# Minibinder design against Regulator of ribonuclease activity B domain-containing protein

The target was Regulator of ribonuclease activity B domain-containing protein from Mucilaginibacter.

Target sequence: MANTKQNTVFTKEHYENEIHLEVNQDVLKRIYSDGIEPTDQLPVNFFFVTDTEDKATLFRDYLCGNYPQYTEIEVWDYDEHFEIRGFSSPVLMEIEAINQWNQIMWDAGYQYDCILDGWEVEGR

Starting binder: MRIRRRRIASLIRRRLRKLGYEFIELVFTGNPYAFYAIYRDPDGKLWIRAYQAYDDDDLELWEEQ

This is the structural model for those sequences.
Amino acid sequence: MANTKQNTVFTKEHYENEIHLEVNQDVLKRIYSDGIEPTDQLPVNFFFVTDTEDKATLFRDYLCGNYPQYTEIEVWDYDEHFEIRGFSSPVLMEIEAINQWNQIMWDAGYQYDCILDGWEVEGR
Amino acid sequence: MRIRRRRIASLIRRRLRKLGYEFIELVFTGNPYAFYAIYRDPDGKLWIRAYQAYDDDDLELWEEQ
């Protein structure tokens, strides 16, 4: 269930302007240089940030309920903020697949006032 | 731009050290708000991480006191 209050950290301006999908091609190029191929599928370790435990907990519950093949979804308390991290189901290491996954997660975080801060994959 | 990149690298290196990670490289993509890093976790696994929506305020969210 989405938070119906206005976002306080992941604002409309931030949501519309700051996804920066162009970095993904450079990341994939670096991944390929280690021998990973566009036909490989890897889980993506994601990191969302928000300002309250309640928002983080609601988003964790959303991810667990809507993405049952995602694993290790956890809330970490960093005193001044909260992080929601976990692993996706395998994503094709190809630019269209990564951008689609990135956009889907960005949009989901927006509904819960949780900013997708980054994503990573294990290299070789 | 050089000062911002140096500050970002310093903050990421500090966070990684706190977690027991080894910083290897930070690569800027021409967009000052989008870059990636390469690091090694305490188990020796290599990670390539995209940072998106990253600005100076986001760096403060990473810091633990």
């Amino acid at each position: 269930m989405a938070n119906t209050k206005q976002n306080t950290v992941f604002t409309k301006e931030h949501y519309e302007n700051e996804i920066h999908l162009e970095v993904n091609q450079d990341v994939l190029k670096r991944i390929y240089s280690d021998g990973i191929e566009p036909t490989d599928q890897l889980p993506v370790n994601f990191f969302f940030v928000t300002d309250t435990e309640d928002k983080a907990t609601l988003f964790r519950d959303y991810l667990c309920g809507n993405y049952p093949q995602y694993t290790e979804i956890e809330v970490w308390d960093y005193d001044e903020h909260f992080e929601i991290r976990g692993f996706s189901s395998p994503v094709l290491m190809e630019i269209e697949a990564i951008n689609q996954w990135n956009q889907i997660m960005w949009d989901a975080g927006y509904q819960y006032d949780c900013i997708l801060d980054g994503w990573e994959v294990e290299g070789r | 731009m050089r000062i911002r990149r140096r500050r970002i690298a310093s903050l990421i290196r500090r966070r990684l050290r706190k977690l027991g990670y080894e910083f290897i490289e930070l690569v800027f993509t021409g967009n000052p708000y989008a870059f990636y890093a390469i690091y090694r976790d305490p188990d020796g696994k290599l990670w390539i991480r995209a940072y998106q929506a990253y600005d100076d305020d986001d760096l403060e969210l990473w810091e633990e006191q």

All structures and binding outcomes here were predicted computationally, and none was measured.

## Strand 2 and its neighbours

Round 1 made Y36E and Q52M. Binder Y36, on strand 2, lay against target D26, V27 and R30, while loop residue Q52 hydrogen-bonded to target N24, N102 and the I19 backbone. Predicted affinity decreased sharply. The variant could not be placed reliably, leaving the cause uncertain.

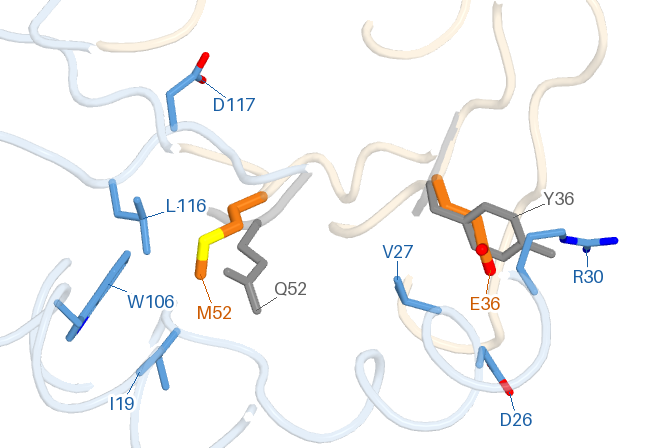
Q52M and Y36E near target I19, V27 and R30, with old side chains gray, new ones orange and target residues blue. Dashes in these pictures mark polar contacts in a single prediction; the text goes by what most predictions agree on, which may be fewer bonds.

Round 2 combined Y33T, Y36Q and W47Q, replacing rings that touched target H20, the D26–R30 patch, and F87 and E120–E122, respectively. The variant scored far below the starting design. No dependable binding mode emerged, perhaps because so much aromatic surface was gone.

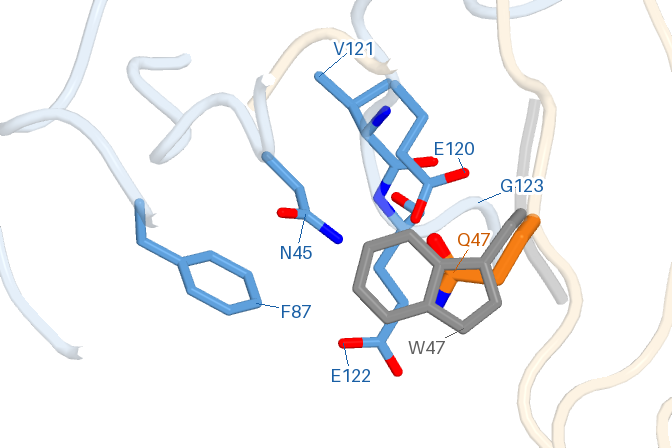
W47Q, overlaid on the earlier pose, near target F87 and E120–E122.

Round 3 tried N31D, Y39A, R49N and W62L. Binder N31 hydrogen-bonded to target H20 and E22, and Y39 to target E120; R49 formed a salt bridge with target D117, which W62 only grazed. The modelled interaction got much weaker. Placement was again uncertain, and losing those polar pairings may have contributed.

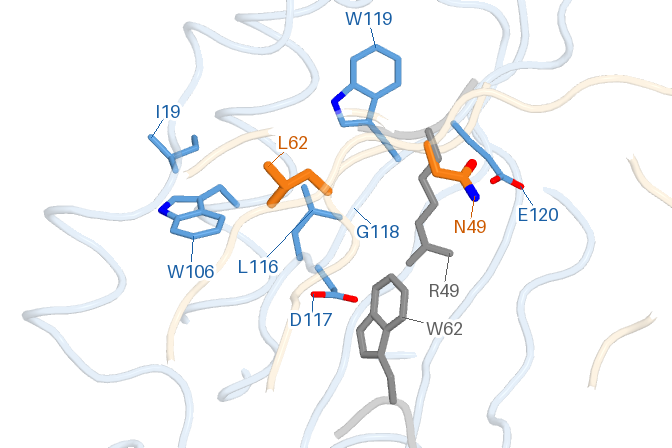
R49N and W62L, overlaid on the earlier pose, near target D117 and E120.

Round 4 paired I38V, on strand 2 against target R30, with D55T, at a loop position lacking steady contact. Predicted affinity increased, and this became the running best. V38 kept its contact, T55 brushed target H14, and binder E25 gained a salt bridge to target R30. That bridge, or shedding a negative charge near an acidic target, may have helped.

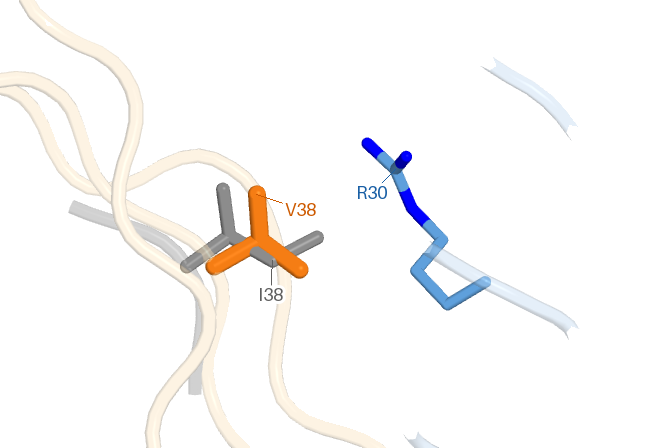
I38V beside target R30.

## The loops and helix 2

Round 5 introduced Y51Q and Q52M. Binder Y51 skimmed target D117, and Q52 bonded to target I19, N24 and N102. The pair was predicted to weaken binding. Q51 hydrogen-bonded to target D117 and M52 settled against target I19, W106 and L116, but apparently this did not repay the loss of the tyrosine ring and the Q52 amide.

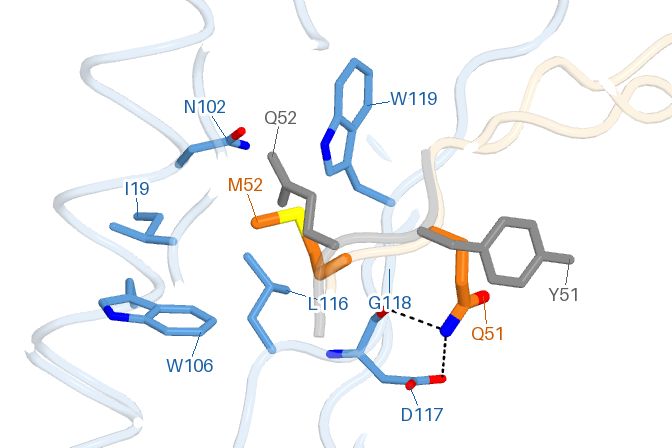
Q52M and Y51Q near target I19, W106 and D117.

Round 6 made A34P, in the loop touching target H20, with D56P, D57E and E60R at helix 2 positions that had no lasting contacts. It scored above the running best and replaced it. P34 extended its contact to target E22 and V23, E57 reached target H81, and R60 formed a salt bridge with target E80. Binder T55 also settled onto target V49 and D117. Broader packing and proline stiffening were both plausible causes.

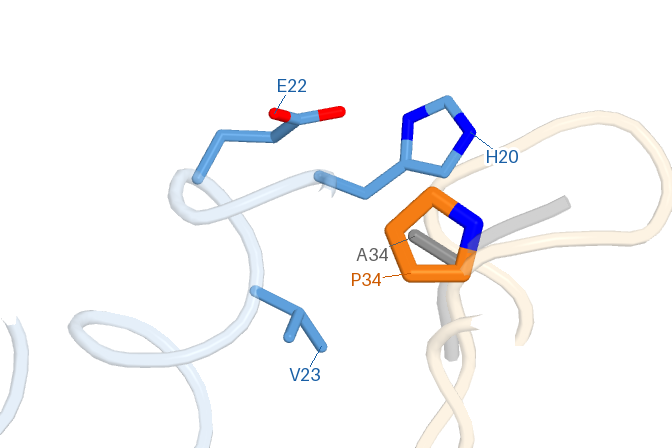
A34P beside target H20, E22 and V23.

Round 7 tested R2E, Q52H, T55D and P56D. Binder R2 and P56 had no steady partners, Q52 bonded to target I19 and N102, and T55 touched target V49 and D117. The modelled interaction got weaker. H52 preserved those bonds, but D55 lost contact and binder R60 lost its salt bridge. Aspartates near target D117 may have been repelled.

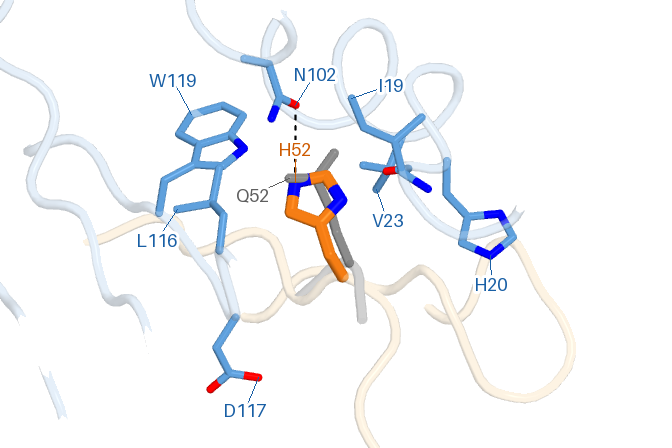
Q52H near target I19, N102 and W119.

## The target helix around V27 and the strand edge

Round 8 brought Y36N, I48L, Q52F and R60K. Binder Y36 and I48 shared target V27, Q52 bonded to target I19 and N102, and R60 paired with target E80. The set was expected to reduce affinity greatly. N36 retained only target V27, L48 shifted toward target R30, F52 exchanged side-chain hydrogen bonds for packing, and K60 disengaged. Any of these could have mattered.

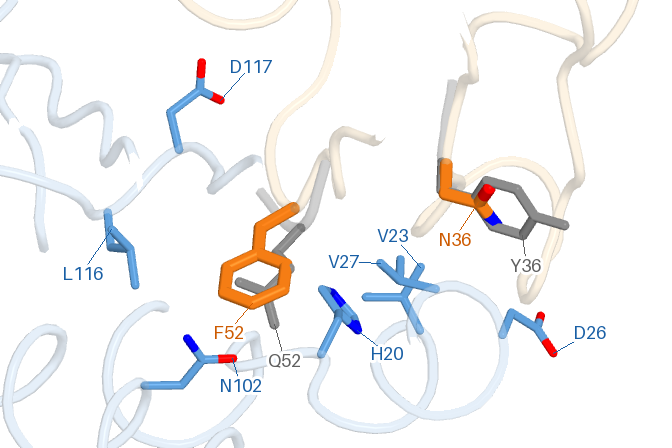
Q52F and Y36N near target V23, V27 and N102.

Round 9 joined L19E, at a helix 1 position without steady contact, to Y36E, where the ring covered target D26, V27 and R30. Predicted affinity decreased steeply. E36 touched only target R30, and E19 paired with target R85 but sat near the like-charged E83. Binder R49 lost its salt bridge and I48 left target V27. Uncovering that valine was probably costly.

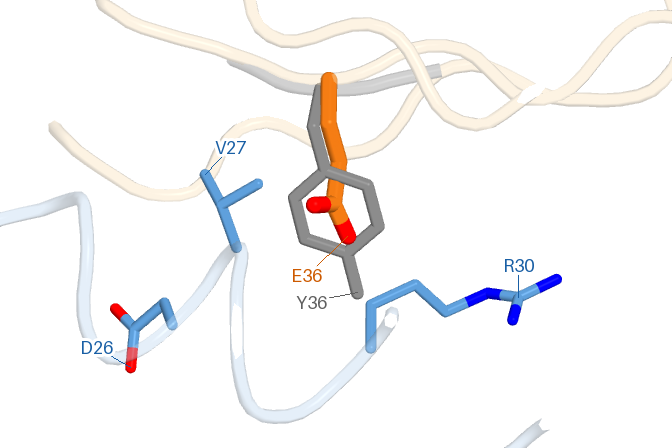
Y36E beside target D26, V27 and R30.

Round 10 comprised Y33F, L46F and E57K, at residues touching target H20 (faintly), G123 and H81, respectively. It scored below the running best. F33 lost contact, F46 kept its backbone bond but not its packing, and K57 stayed on target H81. Binder T55 slipped off target D117. These small shifts offered no clear explanation.

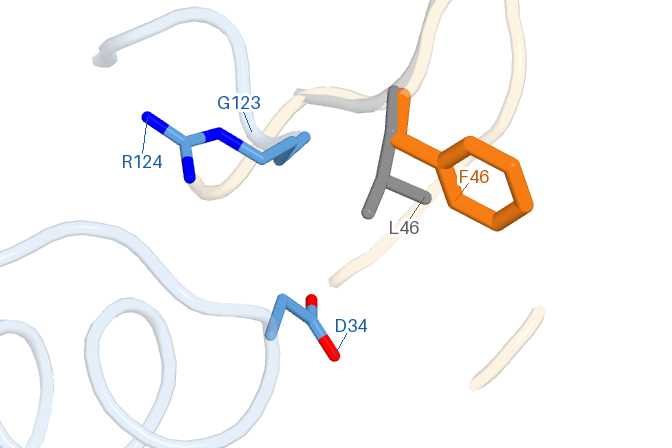
L46F near target D34, G123 and R124.

Round 11 coupled Y36E, again on the target's D26–R30 patch, with A50L, where strand 3 packed and paired with target W119. The modelled interaction became far weaker. E36 formed a salt bridge with target R30 and L50 reached target V27, which binder I48 lost. A charge pair seemed a poor substitute for the broad ring, although the leucine could also have contributed.

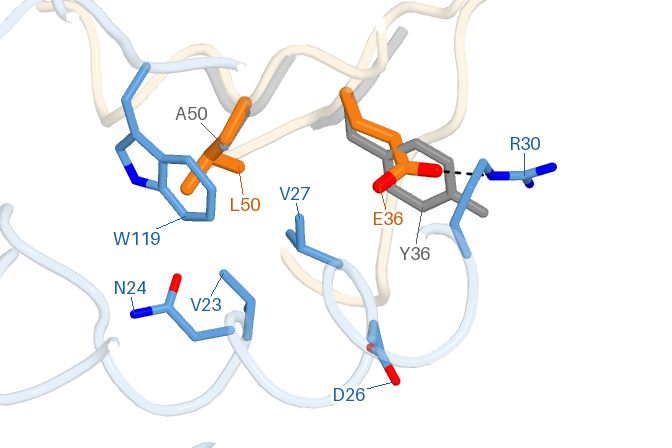
A50L and Y36E near target V27, R30 and W119.

## Strand 3 and the adjoining loop

Round 12 made Y33L, A50G, Q52E and R60Q, at residues meeting target H20, W119, I19 and N102, and E80, respectively. Together they were predicted to weaken binding severely. G50 kept only its backbone bond, E52 lost the bond to target I19, and binder Q60 and T55 lost their packing. Extra strand flexibility and a more negative binder were possible causes.

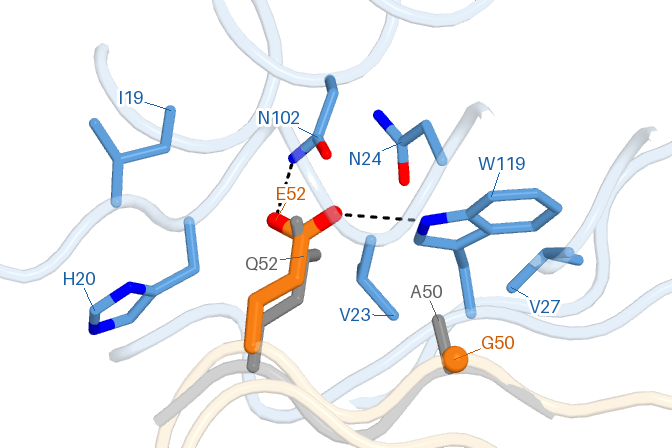
Q52E and A50G near target I19, N102 and W119.

Round 13 combined A50L and Y51Q, where alanine rested on target W119 and tyrosine grazed target D117. The result scored far below the running best. L50 added target V27 and Q51 bonded to target D117, but binder T29 and Y36 lost target D26, and P34 lost target E22. The pair may have nudged the binder off the target helix.

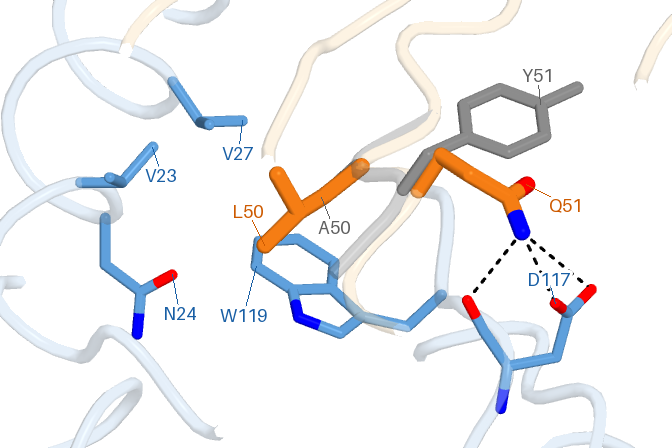
A50L and Y51Q near target V27, D117 and W119.

Round 14 tried V38S, L46K, W47L and A50G, at residues lying against target R30, G123, F87 and E120–E122, and W119, respectively. A large decrease in predicted affinity followed. S38 hydrogen-bonded to target R30, and K46 paired with target D34 but approached the positive R30. L47 lost target F87 and V121, and G50 lost its packing. Backbone pairing survived, suggesting it needed nonpolar support.

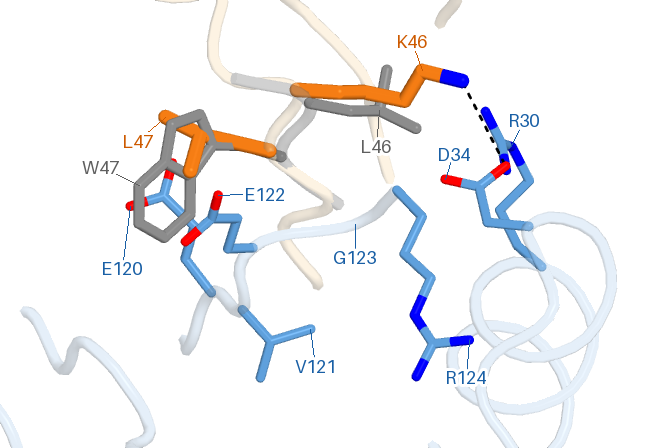
L46K and W47L near target R30, D34 and E120–E122.

Round 15 tested Y33R, Y51Q and Q52M. The tyrosines lightly touched target H20 and D117, and Q52 bonded to target I19 and N102. The mutations were expected to reduce affinity. R33 gained a salt bridge to target E18, Q51 bonded to target D117 and M52 reached target W106, but binder P34, I48 and T55's neighbour A53 lost some packing. As in round 5, local gains seemed not to cover the losses.

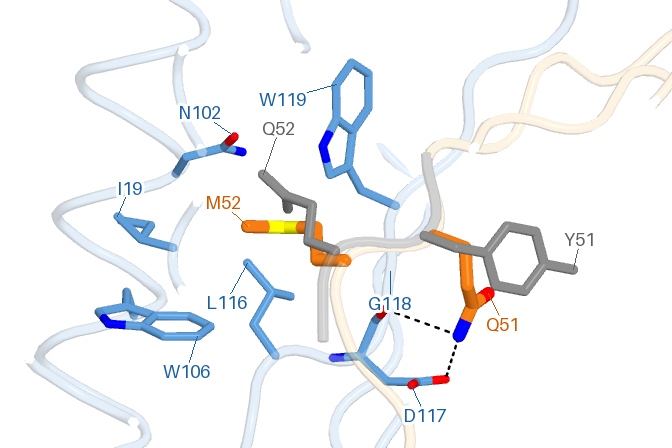
Q52M and Y51Q near target N102, W106 and D117.

Round 16 introduced T29S, W47F and A53T. Binder T29 touched target D26, W47 covered target F87 and E120–E122, and A53 met target W106. The modelled interaction got stronger, making this the running best. S29 hydrogen-bonded to target D26, T53 bonded to target H14 and the E18 backbone, and binder Y54 packed against those same residues, H14 and E18. Binder F47 covered less than tryptophan had, so the loop contacts seemed the likelier cause, though no mutation was isolated.

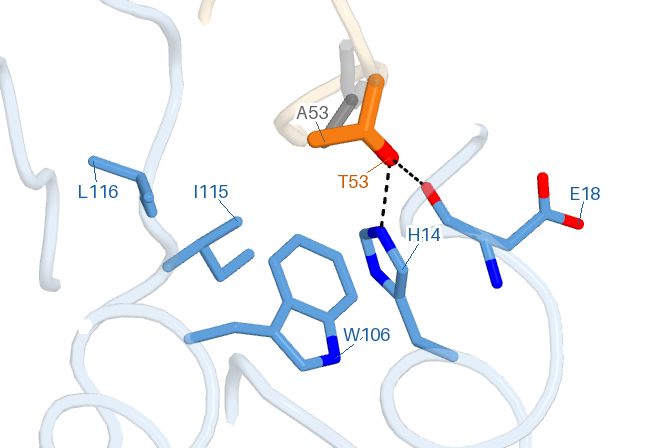
A53T near target H14, E18 and W106.

Round 17 paired A50L, against target W119, with Q52M, where glutamine bonded to target I19 and N102. Predicted affinity was essentially unchanged, and the running best stayed. L50 added target V23 and V27, and M52 nestled among target I19, W106, L116 and W119, while binder S29 and Y36 lost target D26. Gains apparently balanced losses, so the two nonpolar residues were tolerated together in this background.

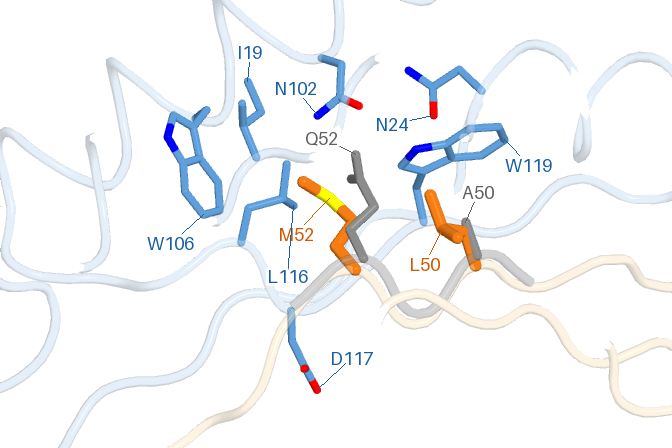
Q52M and A50L near target I19, W106 and W119.

## The whole interface

The overall best design came from round 16 and scored far above the start. It carried I38V and D55T from round 4; A34P, D56P, D57E and E60R from round 6; and T29S, W47F and A53T.

Final binder: MRIRRRRIASLIRRRLRKLGYEFIELVFSGNPYPFYAVYRDPDGKLFIRAYQTYTPEDLRLWEEQ

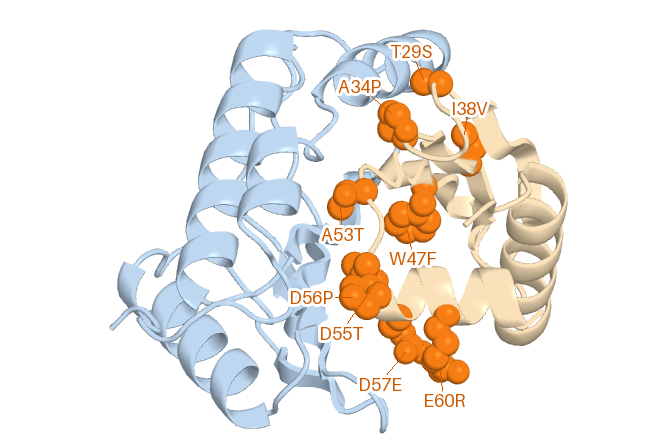
The final complex, with the target pale blue, the binder pale orange and mutated side chains as orange spheres.

The predictions favored a binder strand paired through the backbones of L46, I48 and A50 with target G123, V121 and W119. Beside it, they favored aromatic Y36 and aliphatic I48 over target V27, a ring at binder position 47, and positive R49 opposite target D117. Around this core, the preferred combinations placed compact V38 and acidic E25 by target R30, P34 against target H20–V23, and small hydroxyl side chains at binder positions 29, 53 and 55. Binder position 52 suited a hydrogen-bonding glutamine, although methionine was tolerated alongside L50.

The predictions disfavored every variant with a smaller polar or acidic residue at binder position 36, glycine at 50 or glutamine at 51. Those mutations always came with others, so their individual costs remained inferences. New salt bridges and hydrogen bonds often failed to compensate when existing packing was lost.